# Mutating a minibinder against a GYD domain-containing protein

The target is a GYD domain-containing protein from Rhodobacterales.

Target sequence: MAKYLVRAGYNDSGFKGMVSNPSDRGEAIKGITAALGITTECIYFSPSTAEAIMIVESDAEKNARLMMVVMSSGTFSGGSMVELIDTDSMLSAMQDSGKLLGTYKSTTG

Starting binder sequence: NEEIRIQIRFLRNEIREHRMVVDWDRAELAAGRLSEEEAAETRANIRTLEKFIESWRRQIEELERELAS

In silico complex, binder last:
């Protein structure tokens, strides 16, 4: 399981439908992600870009299924998933890279 | 009437999304590879999705009646 930023862009009819049918869009999306075994940390909508945006904990197979739902729905124009790493893990990676570069300095200068 | 048709299309797309996931979860149950706990959770998730589908079907029926009147 890893953390992902998910963006799903509505097409014109999907955005109009969402606005004109003001229901529990967040609850409907949470229903989908829960049923796929995805843990949803938060859900937001971006009206200016017509996107549903989420932070989730998932894996590659669950991600593929979610993208199949997005791409086949008729509501979305597309989506993306970007793997995230917390800042402590990123710091640790930078420190390890510095050690490696210091040891290997003869080729990178 | 155009507003009603937009709402019906949106609801049909919602139903399609949820039905796809229900079908995947049902196939997972039928495969018999889930633990008892996992299977119970999967059945609960299916029930949640089916509640949404049923609610949207009723809404479509109401909208279709308005369109016909």
């Amino acid at each position: 399981m890893a953390k992902y930023l998910v963006r799903a862009g509505y097409n014109d009819s999907g955005f109009k439908g969402m606005v004109s049918n003001p229901s529990d869009r967040g609850e409907a999306i949470k229903g989908i992600t829960a049923a796929l075994g995805i843990t949803t940390e938060c859900i937001y909508f971006s009206p200016s870009t017509a996107e549903a945006i989420m932070i989730v904990e998932s894996d590659a197979e669950k991600n593929a299924r979610l993208m199949m739902v997005v791409m086949s729905s008729g509501t979305f124009s597309g989506g993306s998933m970007v793997e995230l790493i917390d800042t402590d893990s990123m710091l640790s990676a930078m420190q390890d890279s510095g050690k490696l570069l210091g040891t290997y300095k003869s080729t990178t200068g | 009437n155009e507003e009603i048709r937009i709402q019906i299309r949106f609801l049909r797309n919602e139903i399609r999304e949820h039905r796809m996931v229900v079908d995947w979860d049902r196939a997972e149950l039928a495969a018999g590879r889930l633990s008892e706990e996992e299977a119970a959770e999967t059945r609960a998730n299916i029930r949640t999705l089916e509640k949404f589908i049923e609610s949207w079907r009723r809404q479509i029926e109401e909208l279709e009646r308005e369109l016909a009147s």

All structures and binding outcomes here are computed predictions, with no laboratory measurement behind them.

## Along the binder's two helices

Q: True or false: relative to the starting binder, our reference, mutating glutamine 7 to arginine, leucine 11 to phenylalanine, aspartate 25 to asparagine and glutamine 59 to methionine would favor binding.

A: False; predicted binding is weaker. In the reference, Leu11 on helix 1 rests against target Asn21, while the other three residues only graze the target. The mutant cannot be placed with confidence, so no single mutation can be blamed, and none is kept.

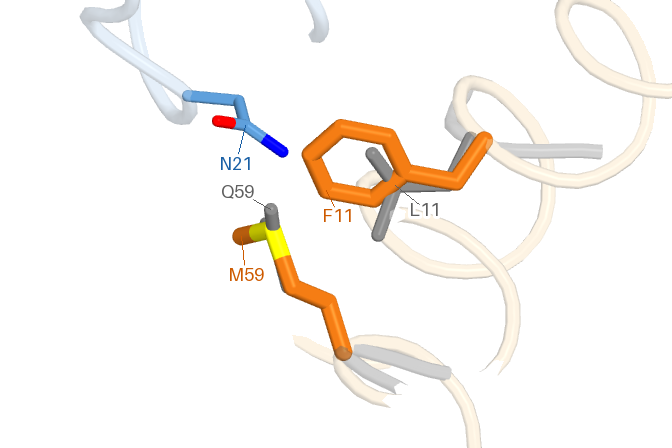
Glutamine 59 to methionine and leucine 11 to phenylalanine, overlaid on the reference pose with target Asn21; old side chains are gray, new ones orange and target residues blue. Throughout, dashed lines are the polar contacts of just the one model drawn; the text counts only contacts that most of the models share.

Q: Is the target held more firmly after mutating isoleucine 6 to arginine, leucine 11 to glutamate, valine 21 to tyrosine and leucine 49 to phenylalanine?

A: No, less firmly in the model, which finds no reliable pose. In the reference, Ile6 and Leu11 meet target Lys16 and Asn21, while Val21 on helix 1 and Leu49 on helix 2 converge on target Ile32 and Ala35. Aromatic rings may crowd that patch, though the new charges could also be responsible.

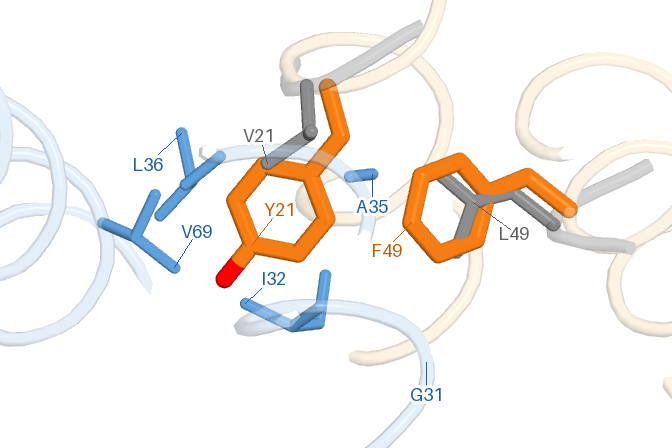
Valine 21 to tyrosine and leucine 49 to phenylalanine, overlaid on the reference pose near target Gly31, Ile32, Ala35 and Leu36.

Q: Does arginine 16 to glutamine, on helix 1, cost us any binding?

A: No, predicted binding holds, and the reference stays. Arg16 hydrogen-bonds to the backbone of target Ser73, whereas Gln16 finds no lasting partner, so that bond appears dispensable.

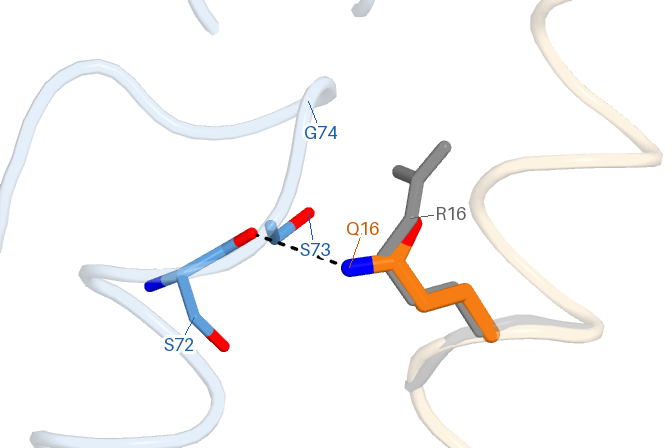
Arginine 16 to glutamine, with target Ser72, Ser73 and Gly74.

Q: True or false: asparagine 45 to histidine, on helix 2, would favor binding.

A: False; predicted binding is about the same, so Asn45 stays. Both side chains hydrogen-bond to the backbone of target Ala34 and lie against Ala35, which may make them interchangeable. Added packing, of His45 on target Ala34 and binder Asn13 on target Thr75, brings no evident benefit.

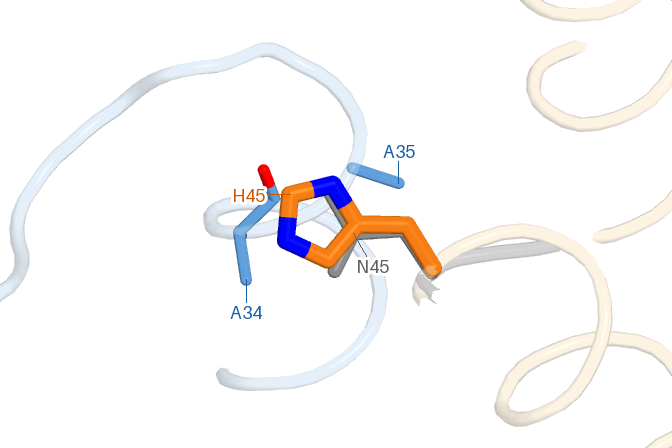
Asparagine 45 to histidine, with target Ala34 and Ala35.

Q: I'm curious: does arginine 9 to isoleucine, on helix 1, leave the target bound more firmly?

A: No, less firmly by prediction, so Arg9 stays. It only brushes target Ser13, and the mutant has no dependable pose, so the contacts do not explain the loss.

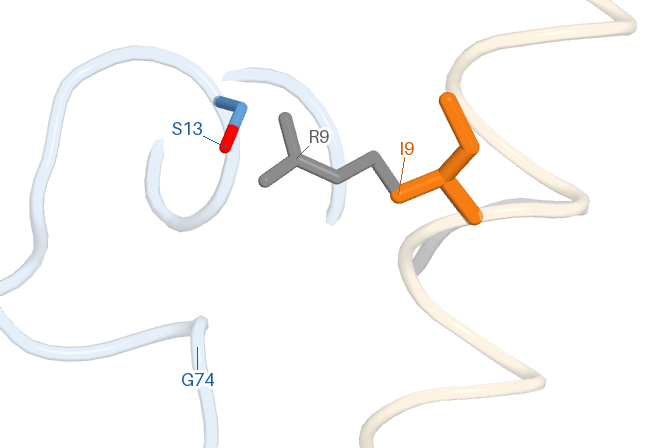
Arginine 9 to isoleucine, overlaid on the reference pose near target Ser13 and Gly74.

Q: Does glutamate 17 to histidine cost us anything?

A: Yes, predicted binding falls, and Glu17 stays. From the middle of helix 1, it lies against target Val69 and Ser73 and hydrogen-bonds to the serine. The mutant's placement is uncertain; perhaps a rigid ring fits poorly here.

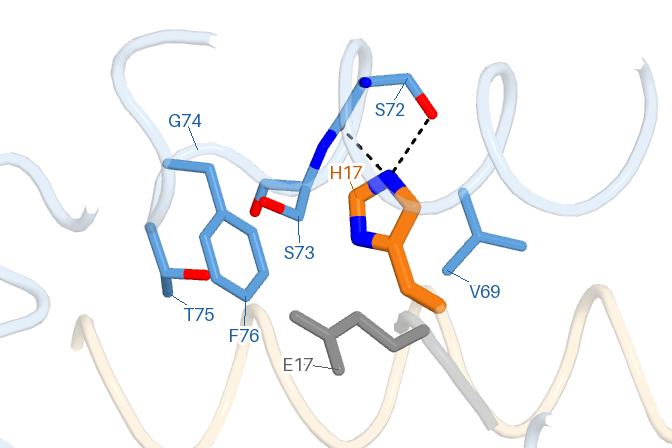
Glutamate 17 to histidine, with target Val69, Ser73, Thr75 and their neighbors.

## Around the edge of the interface

Q: True or false: serine 55 to lysine, on helix 2, would favor binding.

A: True, as modelled, and this design becomes the reference. Neither side chain touches the target steadily, so direct contacts do not account for the gain. Lysine generally suits a helix better than serine, which might contribute.

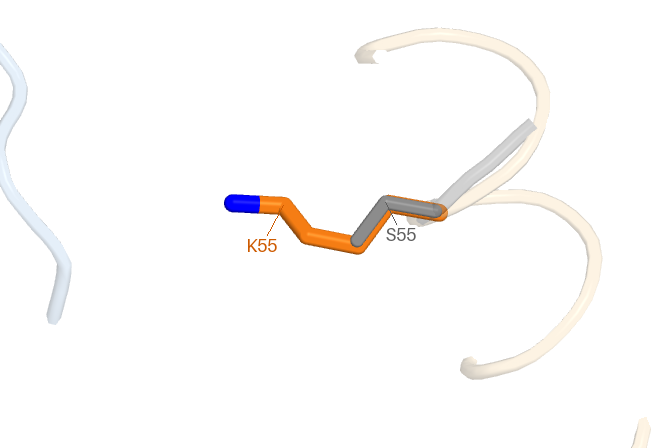
Serine 55 to lysine, with no target residue close enough to draw.

Q: Does valine 22 to isoleucine, on helix 1, give a firmer hold than the reference has?

A: No, the computed hold is about as firm, and Val22 stays. Neither residue has a steady target contact, so the extra carbon presumably has little to offer. Elsewhere, binder Asn13 loses a hydrogen bond to the backbone of target Gly74 at no apparent cost.

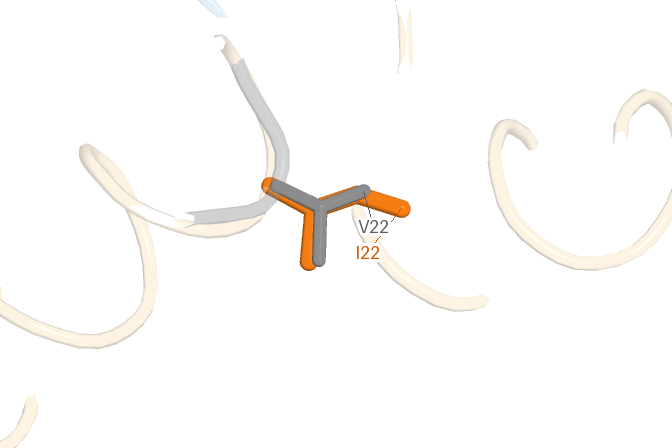
Valine 22 to isoleucine, with no target residue close enough to draw.

## Facing target Glu27 to Leu36, and Arg65

Q: Does aspartate 25 to asparagine, on helix 1, cost us binding when made alone?

A: No, predicted binding holds. Asp25 only skims target Ala35, while Asn25, whose amide can donate a hydrogen bond, bonds to that residue's backbone. This is not enough to displace the reference.

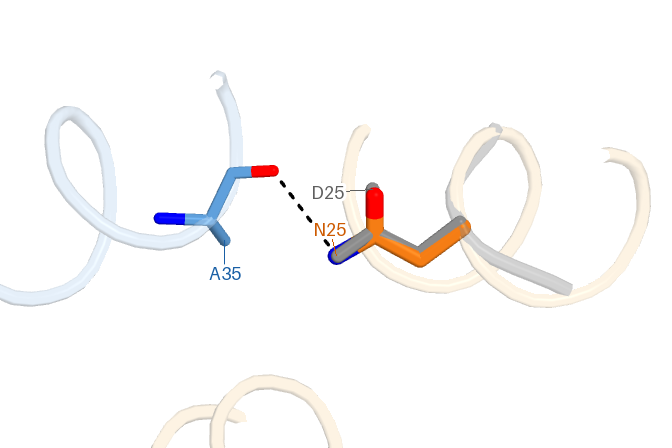
Aspartate 25 to asparagine, with target Ala35.

Q: True or false: histidine 18 to phenylalanine together with aspartate 25 to asparagine, both on helix 1, would favor binding.

A: True; predicted binding improves, and both enter the reference. His18 touches target Ile32, whereas Phe18 covers Ala28 as well, and Asn25 again bonds to the backbone of target Ala35. Binder Phe10, Trp24 and Trp56 lose their packing against target Arg25, Met68 and Ala28, respectively. Since Asn25 alone makes little difference, the gain probably comes from a nonpolar ring on a nonpolar patch, possibly with help from Asn25.

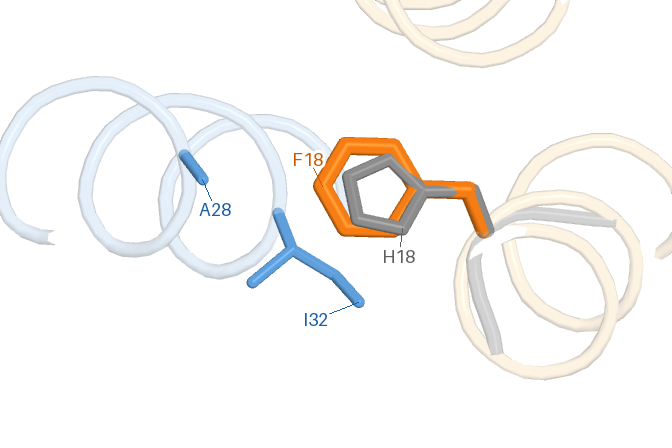
Histidine 18 to phenylalanine, with target Ala28 and Ile32.

Q: I'd appreciate your insight: does phenylalanine 52 to methionine, on helix 2, leave the target bound more firmly?

A: No, less firmly in the prediction, so Phe52 stays. Both residues lie against target Glu27 and Ala28, so the contacts alone give no reason. A flat, rigid ring may cover this surface better than a flexible chain.

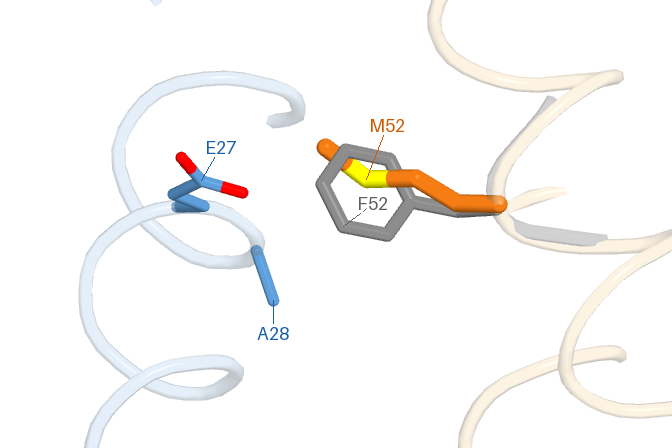
Phenylalanine 52 to methionine, with target Glu27 and Ala28.

Q: Does glutamate 28 to aspartate, on helix 1, cost us anything?

A: No, it gains predicted binding and joins the reference. Glu28 has no steady partner, but Asp28 forms a salt bridge with target Arg65. The charge is unchanged, so the shorter side chain probably positions it better. Binder Leu11 meanwhile eases off target Asn21.

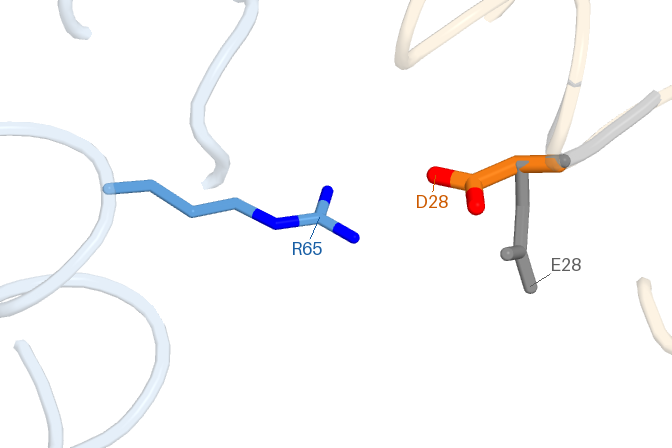
Glutamate 28 to aspartate, with target Arg65.

## Patches around target Gly17, Ala35 and Thr75

Q: True or false: phenylalanine 10 to isoleucine with arginine 16 to lysine, both on helix 1, would favor binding.

A: False; predicted binding is far weaker, and neither is kept. Phe10 spans target Gly17, Met18, Arg25 and Thr75; Ile10 picks up Ser13 but loses Met18 and Arg25. Position 16 only grazes the target either way. The missing ring is the likelier cause, although this design does not isolate it.

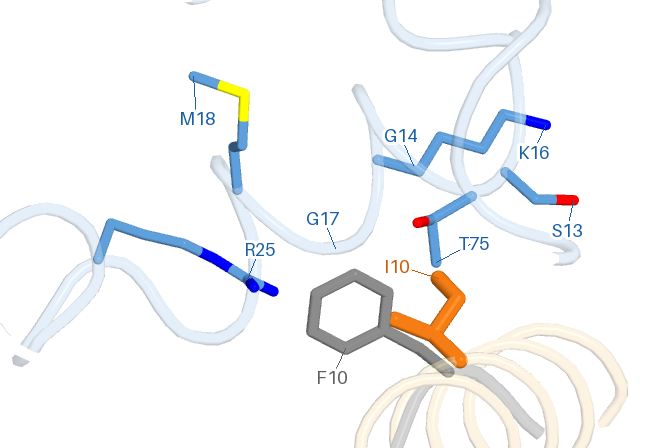
Phenylalanine 10 to isoleucine, with target Ser13, Gly17, Met18, Arg25 and Thr75.

Q: Is the target held more firmly after mutating leucine 11 to glutamine, valine 21 to tryptophan, tryptophan 24 to glutamine and asparagine 45 to arginine?

A: No, far less firmly as modelled, with no trustworthy pose, so the reference stands. There, Val21 nestles among target Ile32, Ala35 and Leu36, and Trp24 covers target Leu36, Arg65, Met68 and Val69. Overfilling the first site and making the second polar could both hurt, as could replacing Asn45 beside target Ala34; Leu11 hardly reaches the target. Their effects cannot be separated.

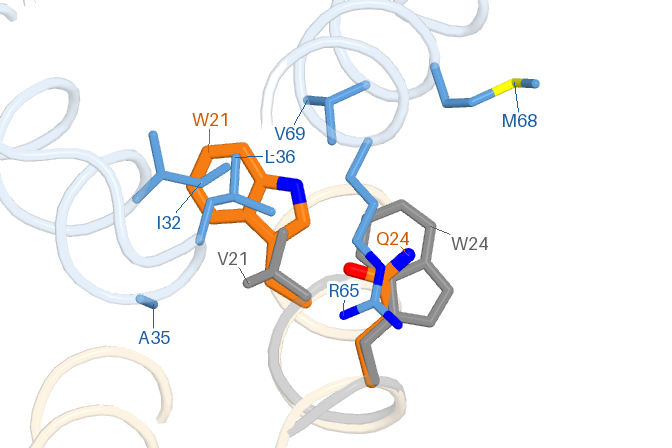
Valine 21 to tryptophan and tryptophan 24 to glutamine, overlaid on the reference pose near target Ile32, Leu36, Arg65 and Val69.

Q: Does asparagine 13 to isoleucine, on helix 1, cost us binding?

A: Yes, predicted binding drops, and Asn13 stays. It lies against Gly74 and Thr75 in a target loop, while Ile13 keeps only Thr75. A small polar side chain may suit the loop's backbone better than a branched, greasy one. A new hydrogen bond from binder Arg9 to target Ser13 does not compensate.

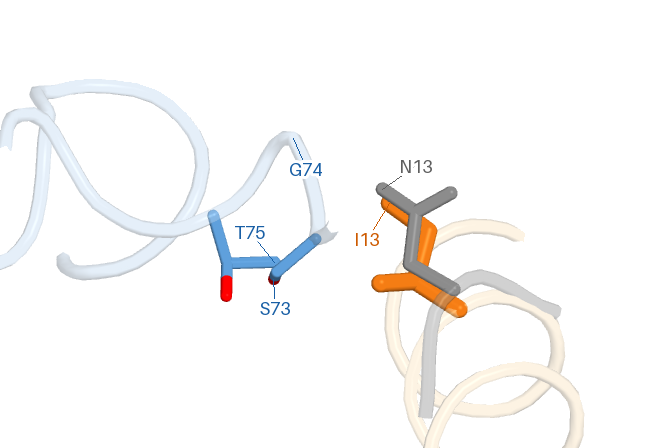
Asparagine 13 to isoleucine, with target Ser73, Gly74 and Thr75.

Q: True or false: asparagine 45 to phenylalanine, on helix 2, would favor binding.

A: False; it is predicted to disfavor binding strongly and is dropped. Phe45 touches target Ala34 and Ala35 but cannot hydrogen-bond to the Ala34 backbone. Histidine can, and is tolerated, suggesting that the trouble is lost polarity more than the presence of a ring. Binder Arg16 regains its bond to the backbone of target Ser73 without rescuing the design.

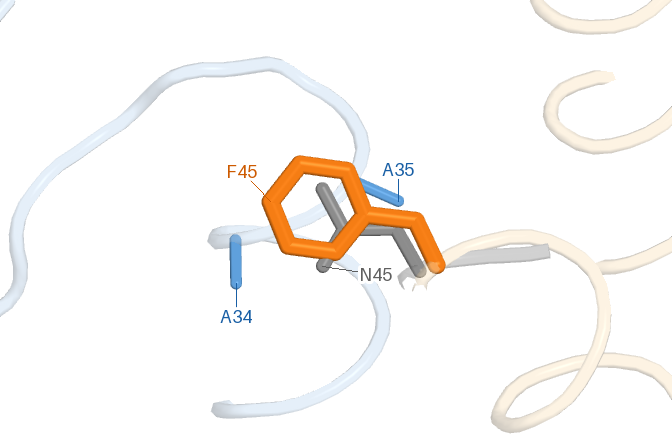
Asparagine 45 to phenylalanine, with target Ala34 and Ala35.

Q: Does phenylalanine 10 to valine leave the target bound more firmly?

A: No, less firmly by computation, so Phe10 stays. Val10 reaches only target Gly17, giving up Met18, Arg25 and Thr75. As with isoleucine, a smaller branched side chain seems unable to span this patch.

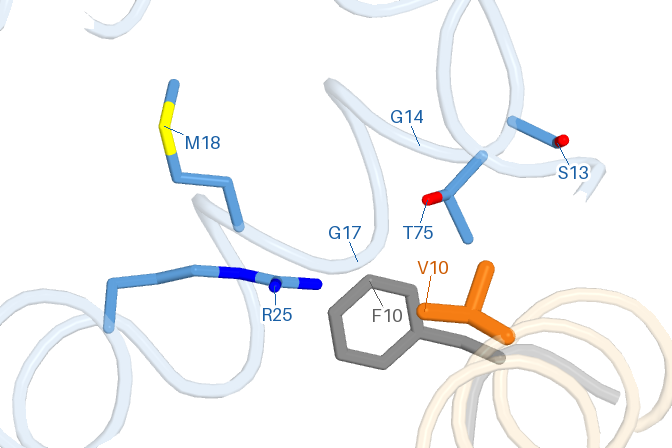
Phenylalanine 10 to valine, with target Gly17, Met18, Arg25 and Thr75.

## Facing target Arg65 to Ser73

Q: Do arginine 16 to glutamine, arginine 19 to glutamate and tryptophan 24 to phenylalanine on helix 1, plus threonine 42 to serine on helix 2, cost us anything?

A: No, predicted binding improves, and all four enter the reference. Where Arg16 only skims the target, Gln16 hydrogen-bonds to the backbone of target Ser72. The smaller Phe24 keeps target Leu36 and Arg65 but releases Met68 and Val69, while binder Met20 picks up Met68. Positions 19 and 42 make no steady contact before or after.

Elsewhere, binder Arg9 gains a hydrogen bond to target Ser13, binder Phe10 and Glu17 lose contacts with target Thr75, and binder Asn45 loses its bond to target Ala34, so that bond is apparently not essential. No single mutation can take the credit.

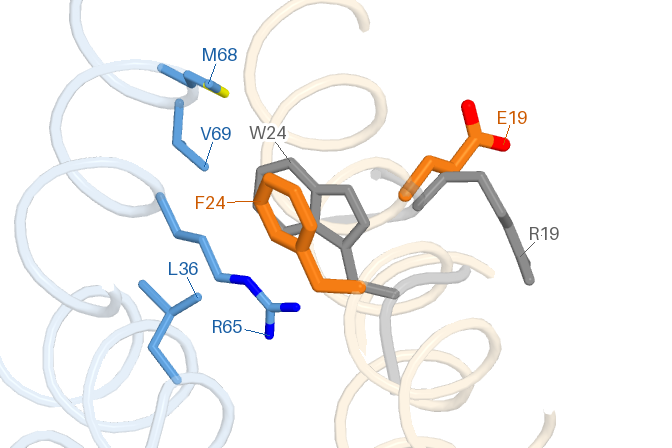
Tryptophan 24 to phenylalanine and arginine 19 to glutamate, with target Leu36, Arg65, Met68 and Val69.

Q: True or false: glutamine 16 to aspartate with glutamate 17 to serine would favor binding.

A: False; predicted binding is about unchanged, and the reference stays. Asp16 loses the bond to target Ser72, and Ser17 only grazes target Ile32, Val69 and Ser73. Binder Asn13 gains a bond to the backbone of target Gly74, while binder Arg9 loses its bond to target Ser13. Glu17's hydrogen bond thus seems expendable here, which fits the idea that histidine's problem is shape.

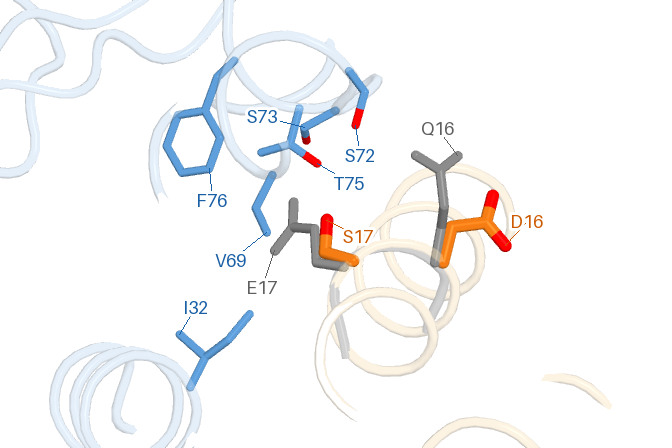
Glutamate 17 to serine and glutamine 16 to aspartate, with target Ile32, Val69, Ser72 and Ser73.

## The whole interface

The best design carries the new residues Gln16, Phe18, Glu19, Phe24, Asn25, Asp28, Ser42 and Lys55. It has a confidently modelled interface and is predicted to bind far better than the start.

Its sequence: NEEIRIQIRFLRNEIQEFEMVVDFNRADLAAGRLSEEEAAESRANIRTLEKFIEKWRRQIEELERELAS

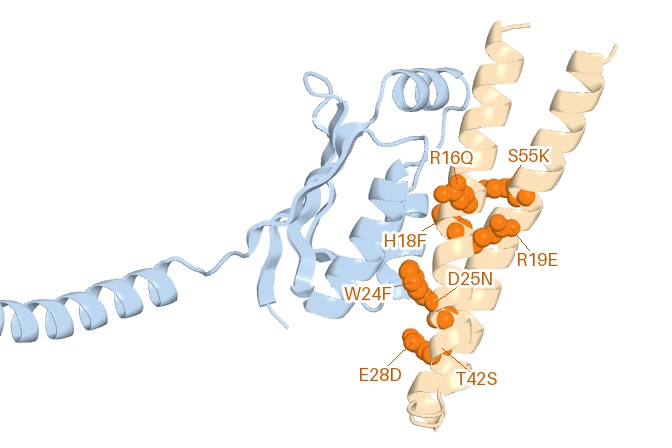
The final complex, with the target pale blue, the binder pale orange and side chains that differ from the start as orange spheres.

The predictions favor a binder whose first helix lays a largely nonpolar stripe along the target. That means an aromatic ring at position 10 over target Gly17, Met18 and Arg25, and probably another at 18 over target Ala28 and Ile32. The best design continues the stripe with Met20 against target Met68 and Val69, and a compact Val21 and an aromatic Phe24 beside target Leu36. On helix 2, phenylalanine is preferred to methionine at 52.

Around the stripe, the predictions favor well-placed polar groups: aspartate at 28 for target Arg65, asparagine at 13 by the target's Gly74 loop, and asparagine or histidine at 45. Binder Glu14 keeps its salt bridge to target Arg25, though no mutation tests it. Arginine at 9 and lysine at 55 are favored for reasons the contacts leave unclear, while position 16 is forgiving.

The predictions argue against smaller branched residues at 10, isoleucine at 9 or 13, histidine at 17 and phenylalanine at 45. Bulky rings at 21 also look risky, though they appear only alongside other mutations.